# A nanobody against a Chloroflexota cytochrome

The surface covered by this nanobody was a patch of helices and loops on a c-type cytochrome from a Chloroflexota bacterium, where aromatic side chains lay among charged ones. Every structure and effect described here was predicted by computation and judged at the interface, and none was measured.

Target sequence: MLSATAKWGFALILVLLLTGCADWSEFSRRVENPYPGDVAVVARGNTLYVAQGCAVCHGEKGAGNGPEAARLPVPPPDFTNRERMITRSDPDLFWAIVRGRERGQMPAYAEKLSENEIWDLVNYLRSLYQ

Starting nanobody: QVQLQESGGGTVQPGGSLKLSCSAAPEIASRIVAYGWFRQAPGQEREFVAGILRDGDNTYYADSVKGRFTISRDNAMNAVYLQMNSVKAEDTAVYYCAALASRPPRGGTRLYEYWGQGTQVTVSS

Predicted structure:
Amino acid sequence: MLSATAKWGFALILVLLLTGCADWSEFSRRVENPYPGDVAVVARGNTLYVAQGCAVCHGEKGAGNGPEAARLPVPPPDFTNRERMITRSDPDLFWAIVRGRERGQMPAYAEKLSENEIWDLVNYLRSLYQ
Amino acid sequence: QVQLQESGGGTVQPGGSLKLSCSAAPEIASRIVAYGWFRQAPGQEREFVAGILRDGDNTYYADSVKGRFTISRDNAMNAVYLQMNSVKAEDTAVYYCAALASRPPRGGTRLYEYWGQGTQVTVSS
């Protein structure tokens, strides 16, 4: 049983935690693709896609059909599907690579790739449905 | 245990300048992937001010501060800064340092948010 002072403390902590989660979503939305559609950036992204082993799950051409895809709890997205890809913003793609996706067992790449390399990947992914 | 510690808050006149600092404790510093500055004025929701990735040079700002505030970092010192120039009455708030860091003891699919206790900035009008 918590004391009255402990109940007040718990309420304050809870409010701060909830507010903190919402605040970071605004930062997430403000990142901007510095070179959208740039041919050299796309080429670097292709090289990174191969080097980082993305095709193991996402497939050689990004169709979500890599050799390990059937073992995942959620199917990897199909980057060749224009209708689905155009509903996702560049920041959404960027942060998915940064943070990973727990449900899909996609690892976080923030410690492996620089910001610019992650943008190279985003531009490459965009090229796959065009 | 304090993971992020802000300093540099205080009172400043409109049009003046102030520099905020934040240091990250060594046990989280190597896992940080992003820093942010946020602020909360009385009766307002906490809002994003500025952000920077640990391994990138691009800086990101709320529209209300773009052109007046500059975020920077010093990875060797495990520190992030907010240079506040041309301050306005609307900039009066508690300023929070924040970081996103990977899940210990190694990188994973999940990032944790770390928050400082905040430092008060008051712009006298």

Numbering ran sequentially along each chain, without an antibody scheme. Each step mutated the best design so far, the template, and was compared with it.

## 1. L100I and G108I

We began with two CDR3 mutations, L100I and G108I. The binder's Leu100 lay against the target's Trp24 and Trp95, while Gly108 only grazed Arg99 and Ala108. The predicted verdict was a loss. The variant could not be placed reliably on the target, so neither mutation could be singled out, and the starting design remained the template.

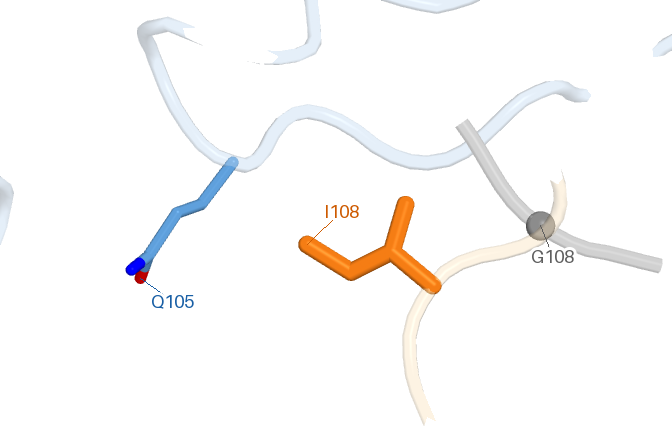
G108I near the target's Gln105, with the variant overlaid on the earlier pose, the old side chain gray, the new one orange and target residues blue. Only one of the repeated predictions is pictured each time, with dashes for its possible hydrogen bonds; only those that persist from model to model count as bonds in the text.

## 2. S102L

S102L replaced a CDR3 serine that hydrogen-bonded to the target's Glu111. In summary, this was a predicted improvement. Leu102 rested against Ala108 and Glu111, and the binder's Leu53 picked up the target's Trp95. Covering nonpolar surface was probably worth more here than a hydrogen bond that water could also supply. This variant became the template.

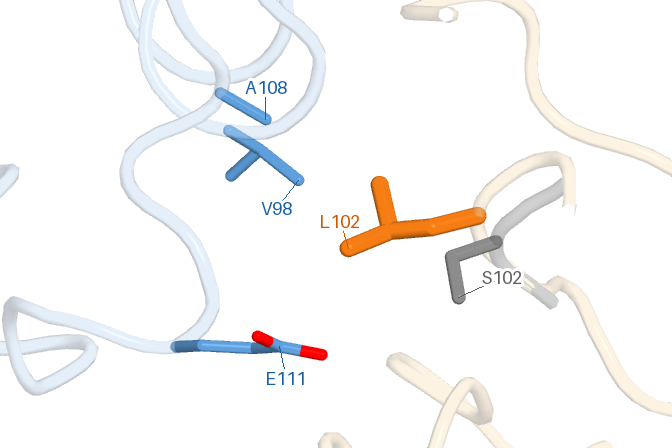
S102L with the target's Val98, Ala108 and Glu111.

## 3. E113D

E113D shortened a CDR3 glutamate that leaned on the target's Trp24. The variant was predicted to engage the target less strongly than the template did. Asp113 lost the tryptophan contact and sat near the target's Asp23, suggesting that it had traded useful packing for repulsion between like charges. Glutamate stayed.

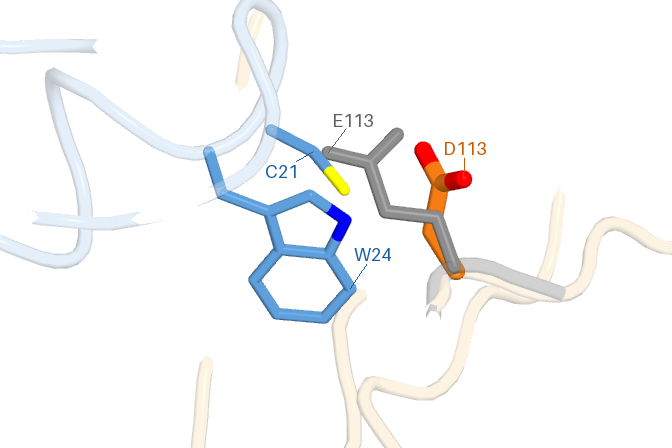
E113D with the target's Cys21 and Trp24.

## 4. N58S

In CDR2, N58S changed an asparagine that both touched and hydrogen-bonded to the target's Glu115. The computed verdict was a loss. Ser58 kept the bond but not the packing. The binder's Leu102 gained Arg99, but Tyr60 lost its bond to Glu115 and Val33 left Ala110. Serine was perhaps too short to support this arrangement, and the mutation was dropped.

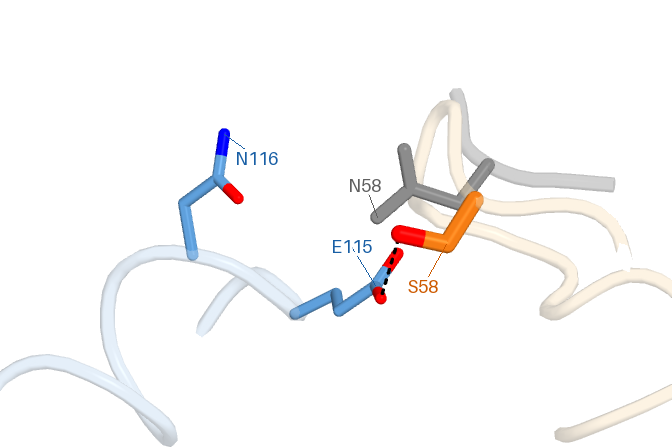
N58S with the target's Glu115 and Asn116.

## 5. L100F

L100F put a ring in place of the CDR3 leucine lying on the target's Trp24. The prediction amounted to a neutral change. Phe100 also met Trp24, but the binder's Phe38 and Ala98 lost that contact, and Asp63 lost its salt bridge to the target's Arg30. The ring may simply have displaced its neighbours from the tryptophan, so the template kept leucine.

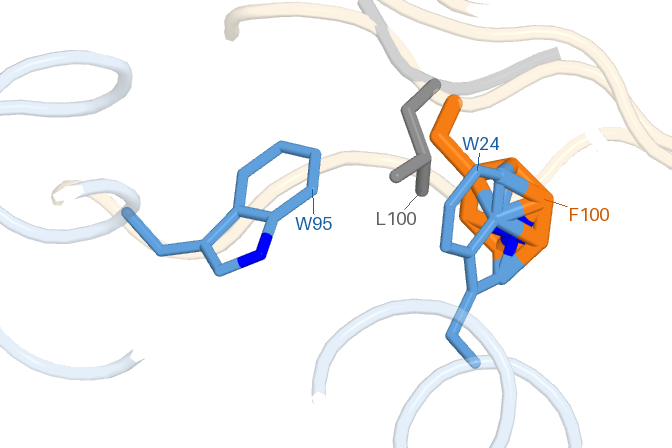
L100F with the target's Trp24 and Trp95.

## 6. S30R and Y60F

This step paired S30R in CDR1 with Y60F in CDR2. Ser30 scarcely reached the target's Glu111, whereas Tyr60 lay across Phe27, Arg30 and Val31 and hydrogen-bonded to Glu115. The variant was predicted to bind far less strongly than the template. No dependable arrangement of the complex emerged. Removing the tyrosine hydroxyl might have mattered, but so might the added arginine, and both mutations were discarded.

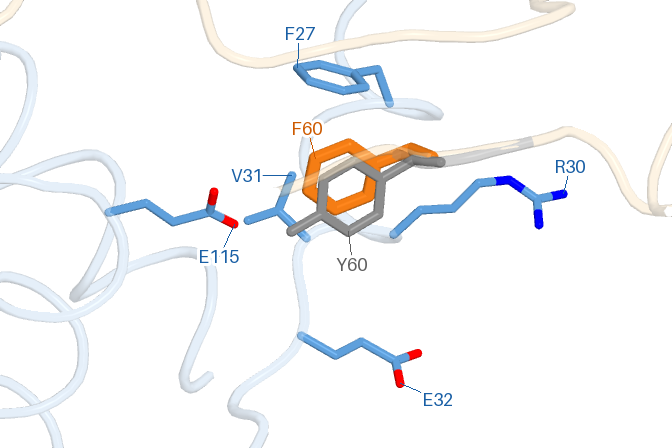
Y60F, overlaid on the earlier pose, with the target's Phe27, Arg30, Val31, Glu32 and Glu115.

## 7. Y35M

Y35M exchanged a CDR1 tyrosine that only brushed the target's Trp24. The modelled verdict was a loss. Met35 was just as marginal, and the binder's Ala34 even gained contact with Trp24, so the contacts did not explain the result. Tyrosine was retained.

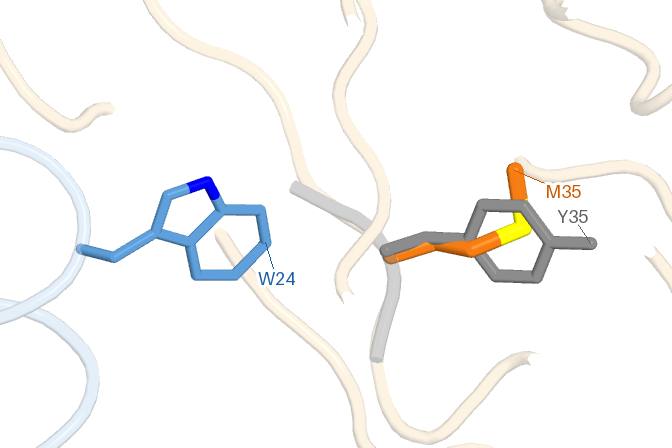
Y35M with the target's Trp24.

## 8. A99I

A99I enlarged a CDR3 alanine at the fringe of the same tryptophan. In sum, the predicted change was neutral. Ile99 still hardly reached Trp24, so its bulk apparently found little to cover. A new salt bridge between the binder's Arg31 and the target's Glu111 brought no net benefit, and the template stood.

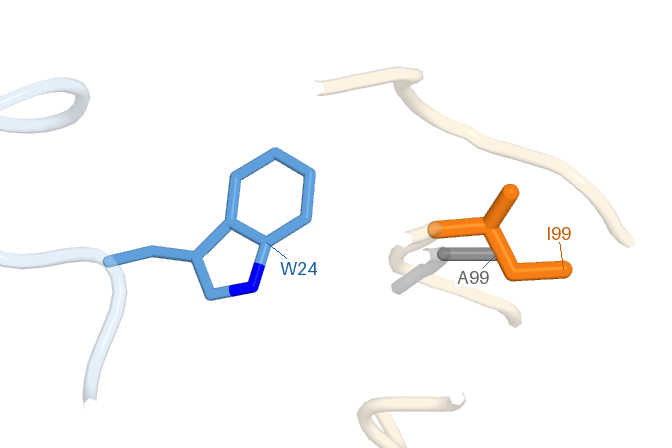
A99I with the target's Trp24.

## 9. G56A

G56A added a methyl group to a CDR2 glycine that skimmed the target's Glu115. The variant was expected to hold the target less strongly than the template did. Ala56 did pack against Glu115, but the loop may have needed glycine's backbone freedom, or the room it left beside the glutamate. Glycine stayed.

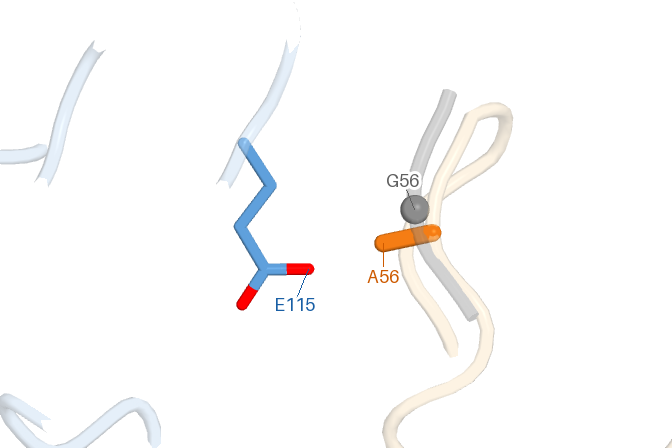
G56A with the target's Glu115.

## 10. G108S and T109G

G108S and T109G changed neighbours in CDR3. Gly108 had no consistent partner, while Thr109 lay along the target's Gly100, Arg101 and Glu102 and hydrogen-bonded to the Glu102 backbone. The computed verdict was a gain. Ser108 only brushed Arg99 and Glu102, but Gly109 used its main chain to hydrogen-bond with Arg99, including that residue's backbone. Moving the glycine along may have let the loop settle closer, although neither mutation was tested alone. Both entered the template.

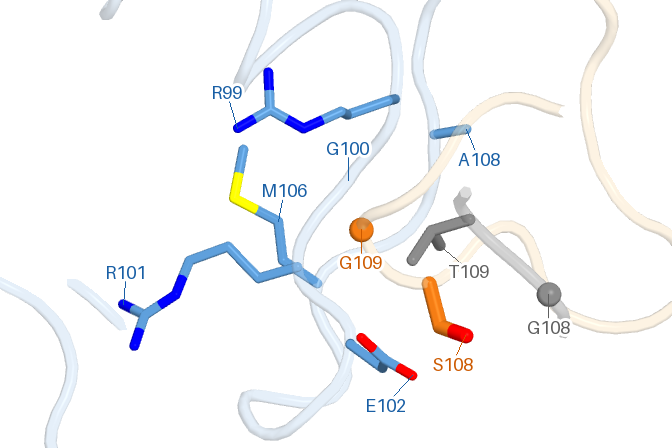
T109G and G108S with the target's Arg99, Gly100, Arg101, Glu102, Met106 and Ala108.

## 11. L53F

L53F enlarged a CDR2 leucine that touched the target's Phe94, Trp95 and Glu115. The prediction came to an improvement. Phe53 kept those partners and also reached Phe27 and Val31, probably filling a largely hydrophobic hollow more completely. Nearby, the binder's Asp55 met Ser114 and Asn58 gained a hydrogen bond to Asn116. This became the template.

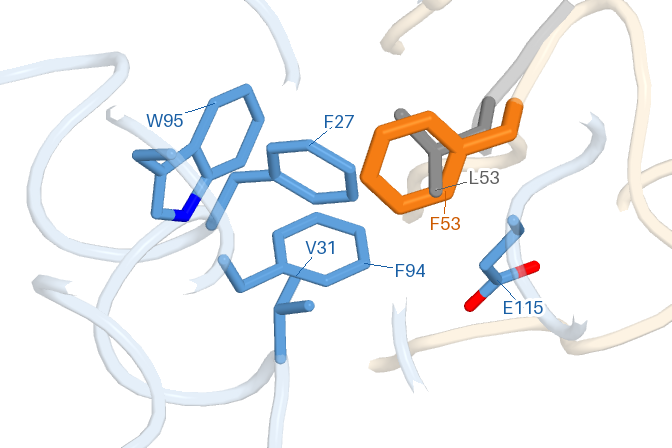
L53F with the target's Phe27, Val31, Phe94, Trp95 and Glu115.

## 12. F53S

F53S then removed the ring that spanned the target's Phe27, Val31, Phe94, Trp95 and Glu115. This variant was predicted to engage far more weakly than the template. Ser53 offered only a hydrogen bond to Glu115. Neighbouring contacts shifted, and the binder's Arg46 lost its salt bridge to the target's Asp23. A small polar group apparently could not replace the buried nonpolar surface, so phenylalanine stayed.

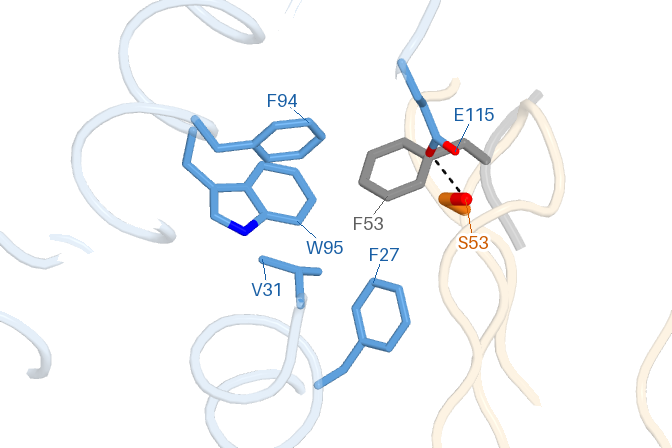
F53S with the target's Phe27, Val31, Phe94, Trp95 and Glu115.

## 13. Y60E

Y60E replaced the CDR2 tyrosine that covered the target's Phe27, Arg30, Val31 and Glu115 and hydrogen-bonded to the last of these. The predicted verdict was a large loss. Glu60 held only Phe27 and Arg30, and the binder's Asn58 and Gly109 lost bonds to Asn116 and Arg99, respectively. Glutamate lacked the broad ring and could not donate a hydrogen bond to Glu115, which likely outweighed any attraction to Arg30. The template was unchanged.

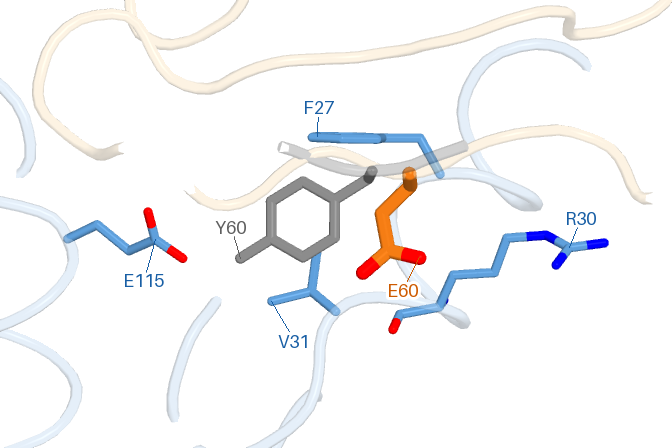
Y60E with the target's Phe27, Arg30, Val31 and Glu115.

## 14. F53Y

F53Y added a hydroxyl to the binder's ring nestled among the target's Phe27, Val31, Phe94, Trp95 and Glu115. In summary, this was a severe predicted setback. The modelling found no trustworthy position for the variant, leaving no contacts to inspect. The hollow may have suited phenylalanine while lacking room or a bonding partner for the extra oxygen. Phenylalanine was kept.

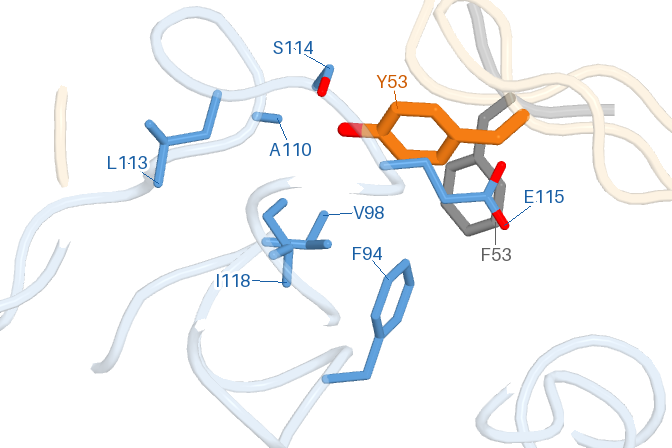
F53Y with the target's Phe94, Val98, Ala110, Leu113, Ser114, Glu115 and Ile118.

## 15. N58H

N58H changed the CDR2 asparagine, which by now packed on the target's Glu115 and hydrogen-bonded to both Glu115 and Asn116. The variant was predicted to bind about as strongly as the template. His58 gave up Asn116 but, unlike serine, preserved both packing and bonding at Glu115, suggesting that this pairing mattered most. The template kept asparagine.

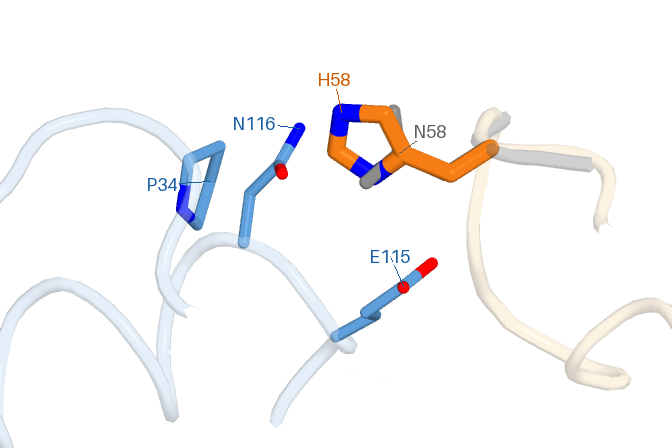
N58H with the target's Pro34, Glu115 and Asn116.

## 16. G56L

G56L placed a bulky side chain on the CDR2 glycine at the edge of the target's Glu115. The modelled verdict was a heavy loss. Leu56 packed against Glu115 and bonded to it through its backbone, but the binder's Val33, Arg46 and Asp55 lost their packing on Ala110, Asp23 and Ser114, respectively. Leucine cost more than alanine had, consistent with crowding that pushed the binder out of place. Glycine again stayed.

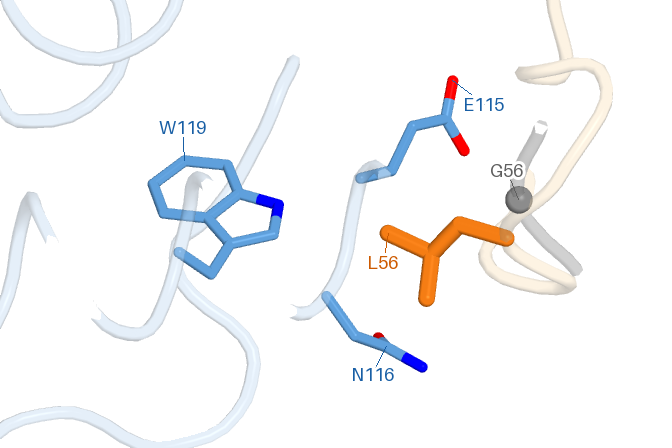
G56L with the target's Glu115, Asn116 and Trp119.

## 17. S108Y

S108Y enlarged the CDR3 serine that lightly touched the target's Arg99 and Glu102. Overall, the computed change was neutral. Tyr108 spread across Glu102, Gln105, Met106 and Pro107, but these contacts, perhaps too exposed to contribute much, brought no clear advantage. Serine remained.

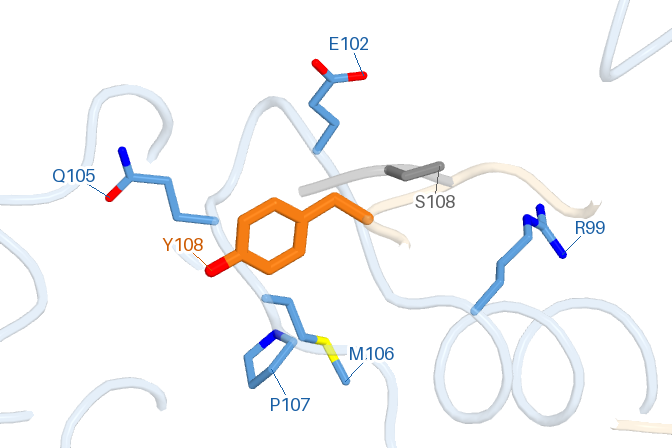
S108Y with the target's Arg99, Glu102, Gln105, Met106 and Pro107.

## What this target wanted

The best design came from step 11 and carried L53F, S102L, G108S and T109G. It was predicted to bind far better than the starting nanobody, with moderate confidence in the modelled interface.

Final nanobody: QVQLQESGGGTVQPGGSLKLSCSAAPEIASRIVAYGWFRQAPGQEREFVAGIFRDGDNTYYADSVKGRFTISRDNAMNAVYLQMNSVKAEDTAVYYCAALALRPPRGSGRLYEYWGQGTQVTVSS

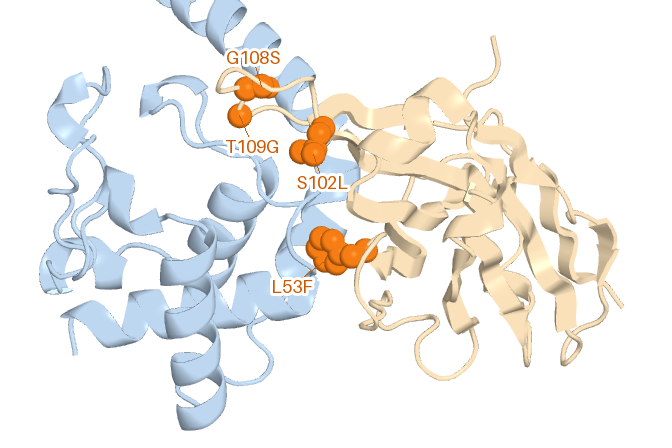
The whole final complex, with the target pale blue, the binder pale orange and side chains that differ from the start as orange spheres.

In CDR2, the predictions favored phenylalanine at 53, set among the target's Phe27, Val31, Phe94 and Trp95. Around the target's Glu115, they favored tyrosine at 60, a hydrogen-bond donor long enough to pack at 58, such as asparagine or histidine, and glycine at 56.

In CDR3, they favored leucine at 102 against the target's Ala108 and Glu111, and the Ser108–Gly109 pair beside Arg99. The binder's Leu100 and Glu113 covered the target's Trp24. Framework residues completed the modelled interface, though they were never varied: Phe38 and Trp115 lay on Asp23 and Trp24, Arg46 paired with Asp23, and Phe48 lay on Glu26, Phe27 and Arg30.

The predictions argued against serine or tyrosine at binder position 53, added bulk at 56, glutamate at 60, shortening 58 or 113, and methionine at 35. Larger side chains at 99, 100 or 108, each tried alone, brought no expected benefit. Added size was favored where it met the target's nonpolar surface without dislodging neighbouring contacts.